# A nanobody against a DUF4097 beta strand repeat protein

This site on a DUF4097 family beta strand repeat-containing protein from Bacillales offers little hydrophobic surface. Much of it is loop, with acidic and basic side chains interspersed among a few nonpolar ones, so a binder has to replace the hydrogen bonds to water that it takes from any polar group it buries. All structures and binding outcomes here are computed predictions, and none comes from an experiment.

Target sequence: MLLRLLFQAVLSKKLETKNDDIILSEVNIKGSVDASLSNGNIEVTKVAVDDALKLKTKNGDITGTVKGSYDVFRISSKASKGKNNLPEDKREGAKTLEVSSNNGDISLEFVD

Starting nanobody: EVQLVESGGGLVQAGGSLRLSCVASGISLSDSLVAWYRQPPGNERDWVATIYGDKTRYADSVKGRFTVSRDNAKNTLYLQMNSLEPEDTATYYCWDNGANIWGQGTLVTVSS

In silico complex, binder last:
């Protein structure tokens, strides 16, 4: 089952699924997003959060765009067996970005 | 019109204290993630402290010396800076995540 969120100004959201892709498109979250799944991809397009964006999958890729400048995020990321375009540990930033995949790639870009 | 205006900067001796203010107009700071950043002369802008609701976070370099707070009635963000060091010399900016705006900055110079 495909879980898609297209809402503006949504409150904090926790998303869990086992075998479905998670797609977040052009949403603005006043709090945090905590999205996790076991088998599937996480795709984000111009997702904005006020506090924390946490994306986790065991088997799949995490790709897309995050709204905001790179320098406003503290970043923790790990791609255990895949490629990762993010630093594993960037301690400085007003907001939090946590991203992990065991068996997949991480490719996130920052847009205004 | 949405504005953030910092004040309170100046020249202070090492070991001294200073309190910065950031007055917001056109937006409410009570609902936002707001932060202090600083830009040392000739360097990139560095994160200093964040307040969101009741939660505060600090860069390691200022933890224990700086305190961020907010007066919602005055729509004002504060930064109390104690035990100042020459390395704290910078232009200090406040930033509101919701509106993605910066103030003009206030200069703090710490002399040895």
């Amino acid at each position: 089952m495909l879980l898609r969120l297209l809402f503006q100004a949504v409150l904090s959201k926790k998303l869990e699924t086992k075998n479905d892709d998670i797609i977040l498109s052009e949403v603005n979250i006043k709090g945090s997003v905590d999205a996790s799944l076991s088998n599937g991809n996480i795709e984000v397009t111009k997702v904005a959060v006020d506090d924390a964006l946490k994306l986790k999958t065991k088997n799949g890729d995490i790709t897309g765009t995050v709204k905001g400048s790179y320098d406003v995020f503290r970043i923790s990321s790990k791609a255990s067996k895949g490629k990762n375009n993010l630093p594993e540990d960037k301690r400085e930033g007003a907001k939090t970005l946590e991203v992990s995949s065991n068996n997949g790639d991480i490719s996130l870009e920052f847009v205004d | 019109e949405v504005q953030l205006v910092e004040s309170g900067g100046g020249l202070v001796q090492a070991g001294g204290s200073l309190r910065l203010s950031c007055v917001a107009s056109g937006i409410s700071l009570s609902d936002s993630l707001v932060a202090w950043y600083r830009q040392p002369p000739g360097n990139e802008r560095d994160w200093v402290a964040t307040i969101y609701g009741d939660k505060t976070r600090y860069a390691d370099s200022v933890k224990g010396r700086f305190t961020v707070s907010r007066d919602n009635a005055k729509n004002t963000l504060y930064l109390q800076m104690n035990s100042l060091e020459p390395e704290d010399t910078a232009t200090y900016y406040c930033w509101d995540n919701g509106a993605n705006i910066w103030g003009q900055g206030t200069l703090v110079t710490v002399s040895s």

Numbering runs sequentially along each chain and follows no antibody scheme. Every mutation is in the binder, and each trial is compared with the baseline, the best design up to that point.

## The CDRs around target Asp50 and Lys95

Trial 1 pairs Leu33Val in CDR1 with Trp95Tyr in CDR3 and is expected to reduce affinity. In the starting design, both residues lie against target Ala94 and Lys95, with Leu33 also reaching Asp50 and Trp95 reaching Val72. Shrinking both may loosen this shared patch, but the variant has no reliably modelled pose to confirm it. The starting design remains the baseline.

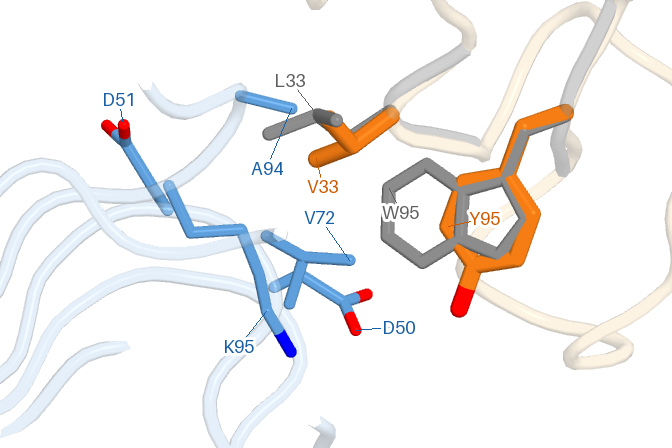
Trp95Tyr and Leu33Val are overlaid on the earlier pose near target Asp50, Val72, Ala94 and Lys95, with old side chains gray, new ones orange and target residues blue. These views use one predicted model apiece and draw its polar contacts as dashes; the discussion ignores those that don't recur across predictions.

In trial 2, Tyr52Asn in CDR2 and Asn97Ser in CDR3 are expected to enhance affinity greatly. Tyr52 hydrogen-bonds to the target's Lys30 backbone and rests on Asp50 and Asp51, whereas Asn52 only grazes Asp51. Asn97 hydrogen-bonds to target Asp50 and Lys95, while Ser97 sits against Asp50 and bonds to its backbone. Smaller polar side chains may fit this acidic loop more comfortably, though the credit cannot be divided. Both mutations enter the baseline.

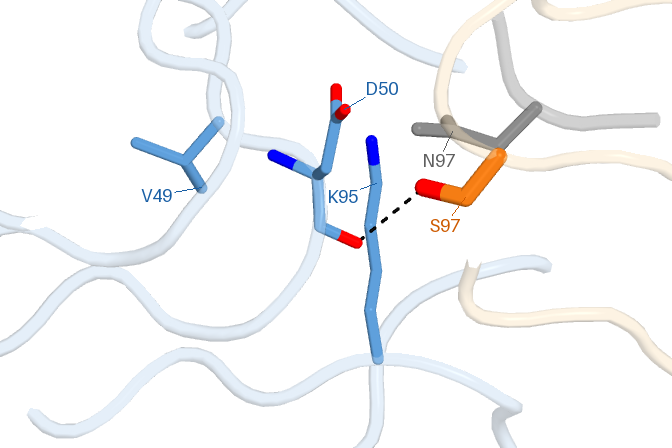
Asn97Ser is shown beside target Val49, Asp50 and Lys95.

Trial 3 combines Gly53Asp in CDR2 with Ser97Asn, and the pair is expected to reduce affinity sharply. Gly53 has no persistent target contact, while Ser97 supplies the bond to the target's Asp50 backbone. The variant cannot be placed with confidence. Losing the serine could explain this, as could removing a flexible glycine.

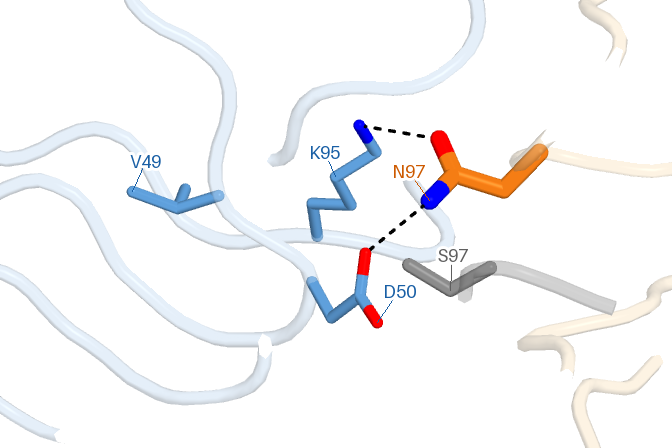
Ser97Asn appears with target Val49, Asp50 and Lys95.

## Target Ala94 and the neighbouring acidic loop

Thr50Ser in CDR2 and Ser97Arg, in trial 4, are expected to reduce affinity by a wide margin. The baseline sets binder Thr50 against target Ala94, and serine lacks its methyl group. Arginine might seem a natural partner for target Asp50, but it is long and would bring positive charge near target Lys95. No dependable complex emerges to test either idea.

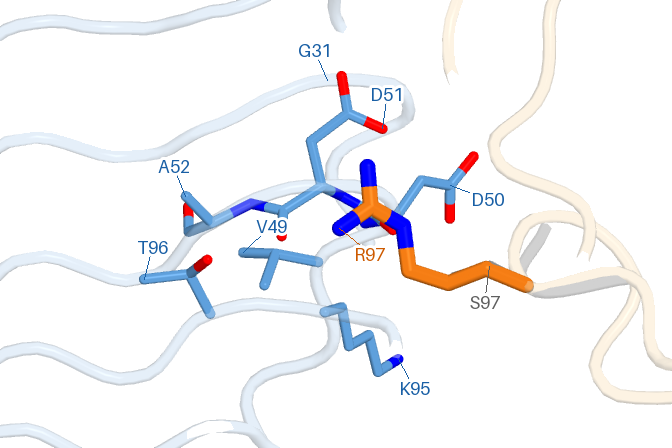
Ser97Arg is laid onto the earlier pose among target Val49, Asp50, Asp51 and Lys95.

Trial 5 introduces Asp31Glu in CDR1, Thr50Val and Ser97Gly, which together are expected to reduce affinity strongly. Glu31 brushes target Lys30, where Asp31 has no steady contact, and Val50 preserves the packing on target Ala94. Gly97 bonds through its backbone to target Lys95 but gives up the serine's hold on Asp50, and binder Leu33 loses contact with Lys95. These losses plausibly outweigh the gains.

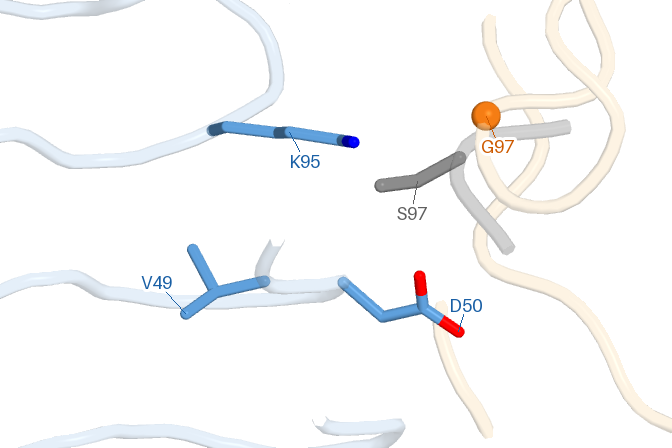
Ser97Gly is drawn with target Val49, Asp50 and Lys95.

With Leu33Pro and the CDR2 mutation Ala59Ser, trial 6 is expected to reduce affinity substantially. Leu33 covers target Ala94 and Lys95, while Ala59 hardly reaches target Glu92. The new contacts are uncertain, but proline removes a backbone NH and constrains the chain, which could distort CDR1.

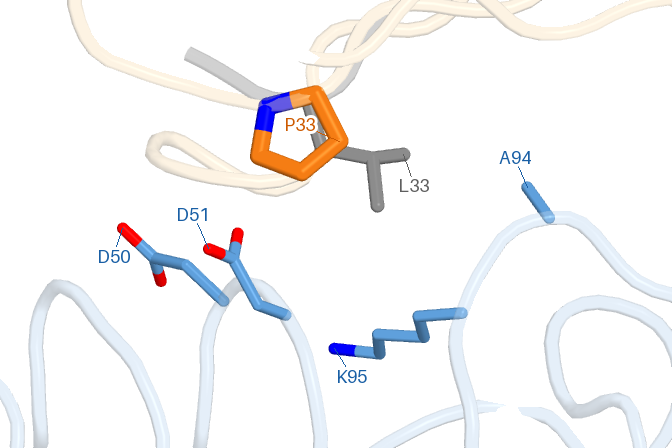
Leu33Pro is superimposed on the earlier pose near target Asp50, Asp51, Ala94 and Lys95.

Trial 7, Thr50Ile with Ser97Thr, is expected to reduce affinity markedly. The original residues meet target Ala94 and Asp50 respectively, and their replacements yield no trustworthy pose. Threonine retains a hydroxyl at 97, so its extra methyl may crowd the target loop, or the bulkier isoleucine may be responsible.

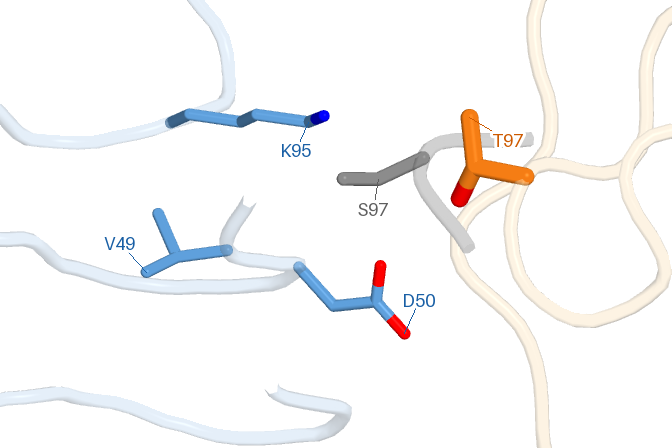
Ser97Thr sits alongside target Val49, Asp50 and Lys95.

In trial 8, Arg57Gly in CDR2 joins Ser97Gly and Gly98Thr in CDR3, a set expected to reduce affinity greatly. Arg57 lies close to the like-charged target Arg74, yet it hydrogen-bonds to the backbone of Gly93 and Ala94. Ser97 bonds to target Asp50, which Gly98 just touches. The variant's placement is unresolved, but any relief of repulsion probably comes at the cost of those bonds.

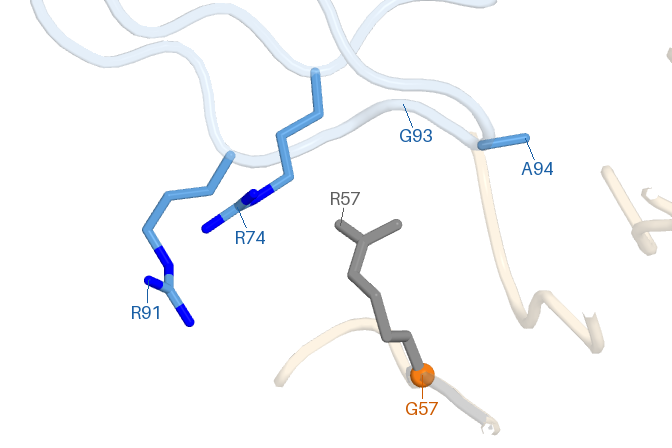
Arg57Gly is overlaid on the earlier pose with target Arg74, Arg91, Gly93 and Ala94.

Thr50Tyr and Ser97Val make up trial 9 and are expected to reduce affinity steeply. A large ring replaces the compact threonine against target Ala94, and valine has no hydroxyl to offer the target's Asp50 backbone. Crowding and a lost hydrogen bond are reasonable guesses in the absence of a convincing pose.

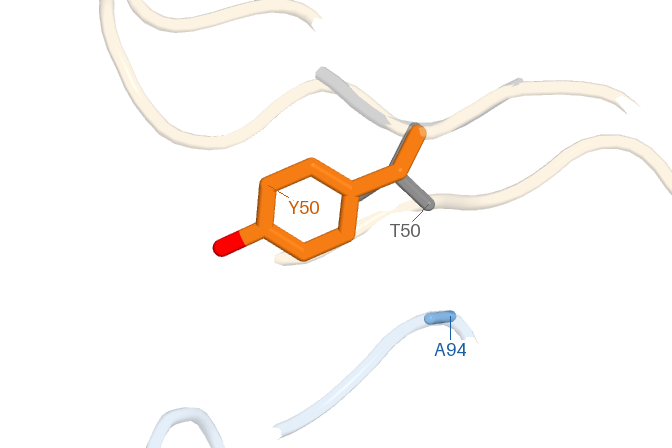
Thr50Tyr is laid onto the earlier pose beside target Ala94.

Trial 10 brings together Thr50Phe, Asn52Arg and Ser97Asn, and is expected to reduce affinity severely. In the baseline these positions meet target Ala94, Asp51 (lightly) and Asp50. Arginine could in principle pair with Asp51, but no well-defined complex supports that. All three side chains grow, perhaps beyond the room available.

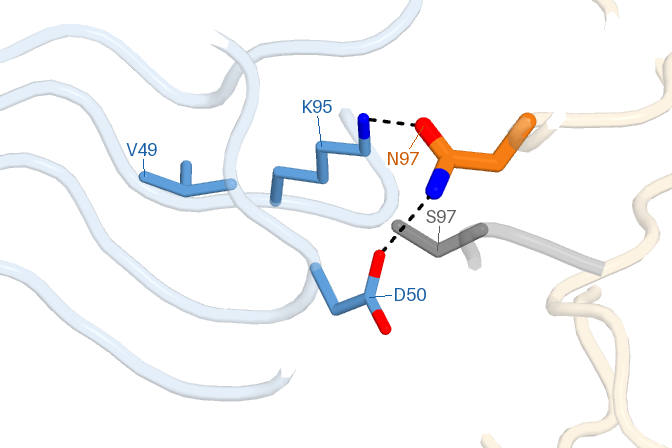
Ser97Asn is shown near target Val49, Asp50 and Lys95.

For trial 11, Asn52Tyr, Ser97Asn and Gly98Arg are expected to reduce affinity heavily. The baseline residues lie along target Asp50 and Asp51, and the variant has no clear binding mode. It amounts to the starting design plus Arg98, and since that design does have a defined pose, the arginine seems unhelpful, possibly because target Lys30 is nearby.

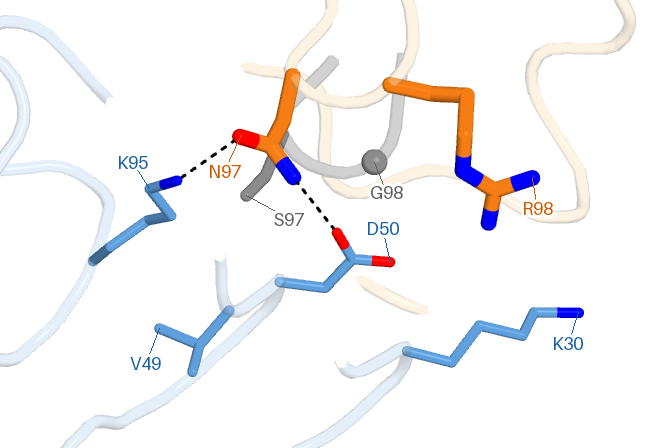
Ser97Asn and Gly98Arg appear with target Lys30, Val49, Asp50 and Lys95.

Trial 12 makes Asp31Tyr, Thr50Ile and Ala59Gly, and is expected to reduce affinity considerably. Of the original residues, only Thr50 has a firm contact, with target Ala94. Ala59 skims target Glu92 and Asp31 has no steady partner. With the variant's pose unsettled, the contacts do not explain so large a drop.

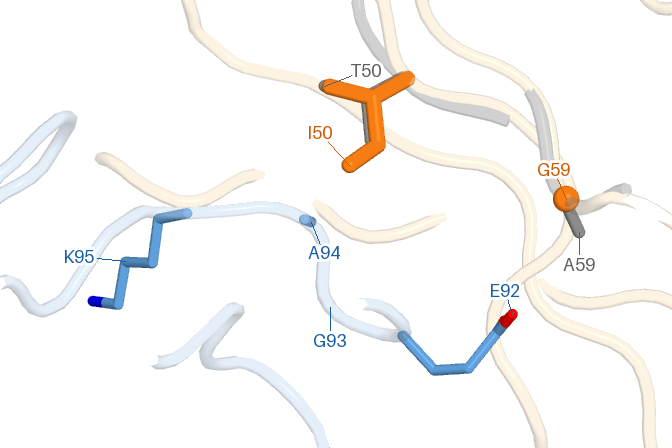
Thr50Ile and Ala59Gly are superimposed on the earlier pose by target Glu92, Gly93, Ala94 and Lys95.

Leu33Ile with Ser97Leu, in trial 13, is expected to reduce affinity sharply. Isoleucine moves the branch point of the side chain that covers target Ala94 and Lys95, and leucine puts hydrocarbon where serine bonds to the target's Asp50 backbone. That could leave a polar group unpaired, although the modelled complex is too uncertain to tell. The trial 2 design is still the baseline.

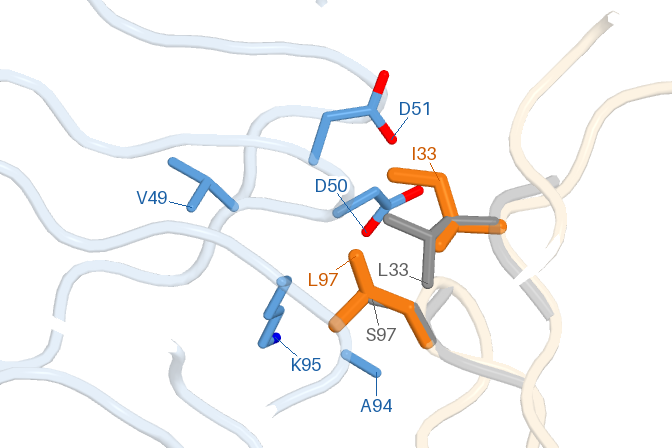
Ser97Leu and Leu33Ile are overlaid on the earlier pose near target Asp50, Asp51, Ala94 and Lys95.

## CDR3 between target Lys30 and Val72

Trial 14 pairs Trp95Tyr with Gly98Phe and is expected to enhance affinity. Tyr95 keeps the tryptophan's contact with target Val72 and trades packing on Ala94 and Lys95 for a hydrogen bond to Lys95. Where Gly98 only grazes target Asp50, Phe98 lies across Ile29, Lys30 and Asp50. Binder Ser97 and the Leu33 backbone each gain a bond to Asp50, while binder Thr50 eases away from Ala94.

Both mutations are carried forward. The added surface under the phenylalanine is a plausible source of the gain, but no variant isolates it.

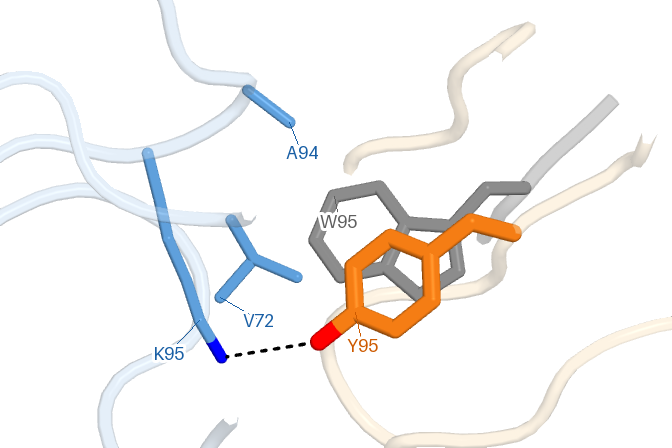
Trp95Tyr is drawn with target Val72, Ala94 and Lys95.

In trial 15, Asp31Gly and Tyr95Phe are expected to reduce affinity. Asp31, which now rests on target Lys30, gives way to a glycine that bonds to it through the backbone. Phe95 touches target Val72 and Ala94 but cannot hydrogen-bond to Lys95, and binder Leu33 also loses that lysine. The tyrosine hydroxyl may therefore matter, though removing the acid beside Lys30 could contribute too.

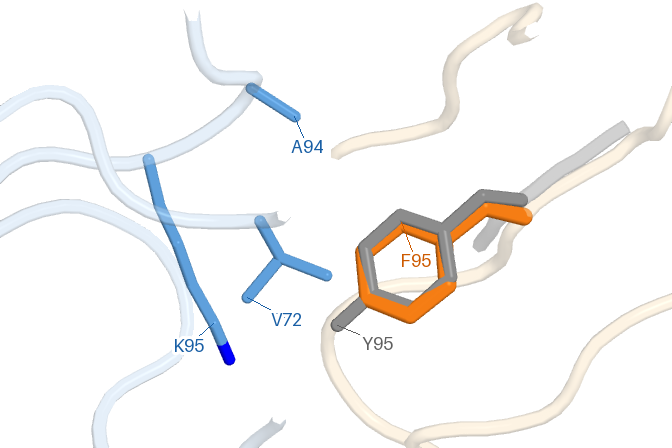
Tyr95Phe is shown against target Val72, Ala94 and Lys95.

## CDR1 along target Lys30, Asp50 and Asp51

Asp31Gln, Ser32Tyr and Thr50Phe form trial 16, which is expected to reduce affinity greatly. Glutamine removes the negative charge next to target Lys30, and aromatic rings replace small residues that lightly touch target Asp50 and Ala94. No reliable pose results, so a light contact may not mean there is space to fill.

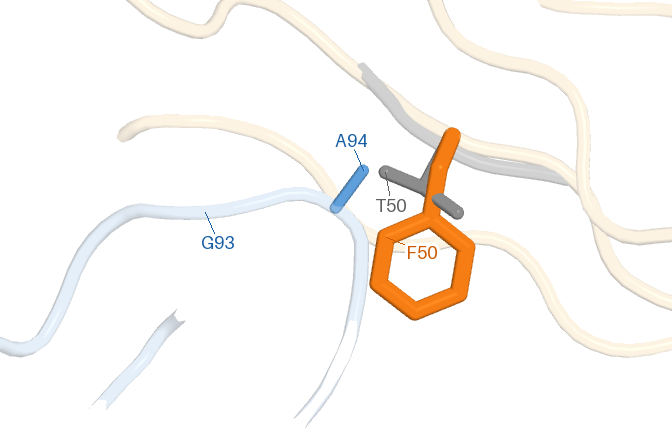
Thr50Phe is laid onto the earlier pose next to target Gly93 and Ala94.

Trial 17 combines Asp31Gln with Leu33Asn and is expected to reduce affinity strongly. Asp31 leans on target Lys30, while Leu33 bonds through its backbone to target Asp50 and contacts Asp51, Ala94 and Lys95. A polar amide may substitute poorly for that packing, though the variant's own contacts cannot be assigned.

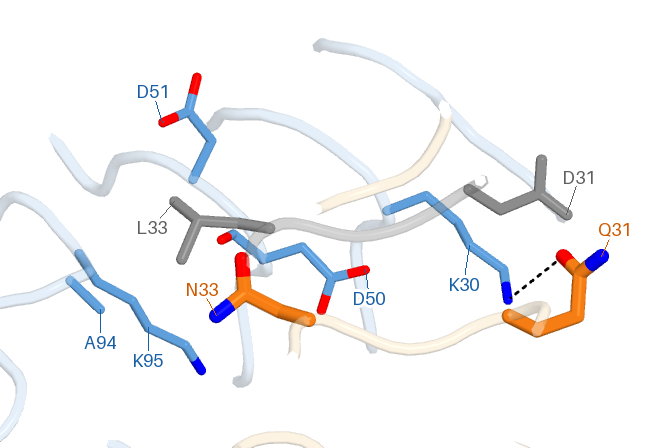
Leu33Asn and Asp31Gln appear with target Lys30, Asp50, Asp51, Ala94 and Lys95.

Together, Ser32Gly, Leu33Tyr and Ser97Leu in trial 18 are expected to reduce affinity substantially. All three positions border target Asp50, and Ser97 now hydrogen-bonds to its backbone, its side chain and target Lys95. Leucine's side chain can make none of these bonds, and tyrosine may be too large at 33. The binder finds no clear position on the target.

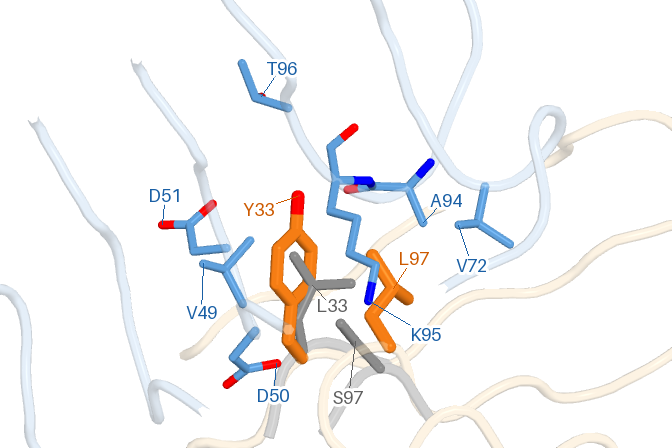
Leu33Tyr and Ser97Leu are superimposed on the earlier pose among target Asp50, Asp51, Val72, Ala94 and Lys95.

Trial 19 applies Ser30Gly, Leu33Val and Val34Asn, and is expected to enhance affinity. Val33 keeps the backbone bond to target Asp50 and settles on Asp50 and Asp51, leaving Ala94 and Lys95. Binder Tyr95 takes up packing on those two while losing its hydrogen bond to Lys95, and Ser97 gains packing on that lysine. Framework residues Tyr37 and Trp47 stop packing against Ala94.

Binder positions 30 and 34 have no steady target contact before or after, so any effect of theirs is presumably on loop shape. All three mutations join the baseline.

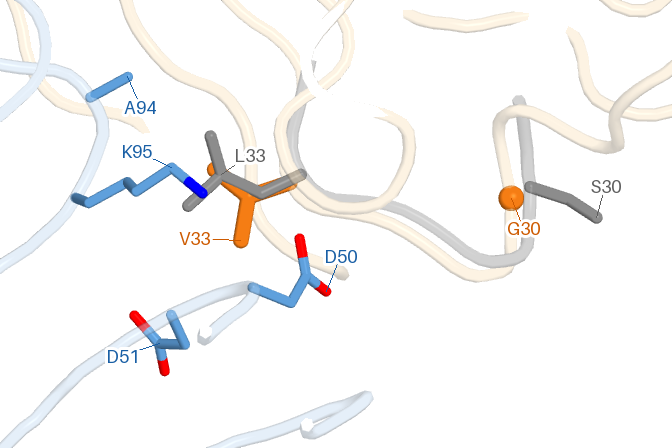
Leu33Val and Ser30Gly are shown with target Asp50, Asp51, Ala94 and Lys95.

## The whole interface

The best design is that of trial 19. It carries Ser30Gly, Leu33Val, Val34Asn, Tyr52Asn, Trp95Tyr, Asn97Ser and Gly98Phe, a combination expected to enhance affinity greatly over the start. It includes both mutations rejected in trial 1, which suggests that their value depends on their neighbours.

Final nanobody: EVQLVESGGGLVQAGGSLRLSCVASGISLGDSVNAWYRQPPGNERDWVATINGDKTRYADSVKGRFTVSRDNAKNTLYLQMNSLEPEDTATYYCYDSFANIWGQGTLVTVSS

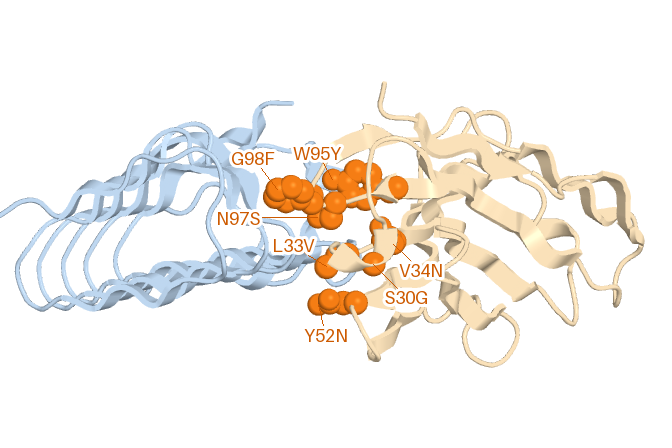
The whole final complex shows the target in pale blue and the binder in pale orange, with side chains that differ from the start as orange spheres.

The predictions favor surrounding target Asp50 and Asp51 with compact residues that can hydrogen-bond. Binder Ser97 links Asp50 and Lys95, Ser32 and the Val33 backbone bond to Asp50, and Asn52 bonds to Asp51. They favor aromatic rings on either side of Ser97, with Tyr95 over target Val72, Ala94 and Lys95, and Phe98 over Asn28, Ile29, Lys30 and Asp50.

Unchanged residues carry much of the remaining modelled interface. Binder Tyr37 and Arg57 hydrogen-bond to target backbone, Trp47 covers target Glu92 and Gly93, and Trp102 meets target Val72. Binder Asp31, Arg45 and Asp60 form salt bridges with target Lys30, Asp71 and Arg91, respectively.

The predictions disfavor every variant that replaces binder Ser97 or Thr50, along with those carrying proline, isoleucine, asparagine or tyrosine at 33, glycine at 57 or arginine at 98. Each of these mutations comes with others, so the warnings are strongest for the combinations tried. Overall, the predictions favor small side chains against the acidic loop, hydrogen bonds to exposed target backbone, and aromatic bulk at binder positions 95 and 98.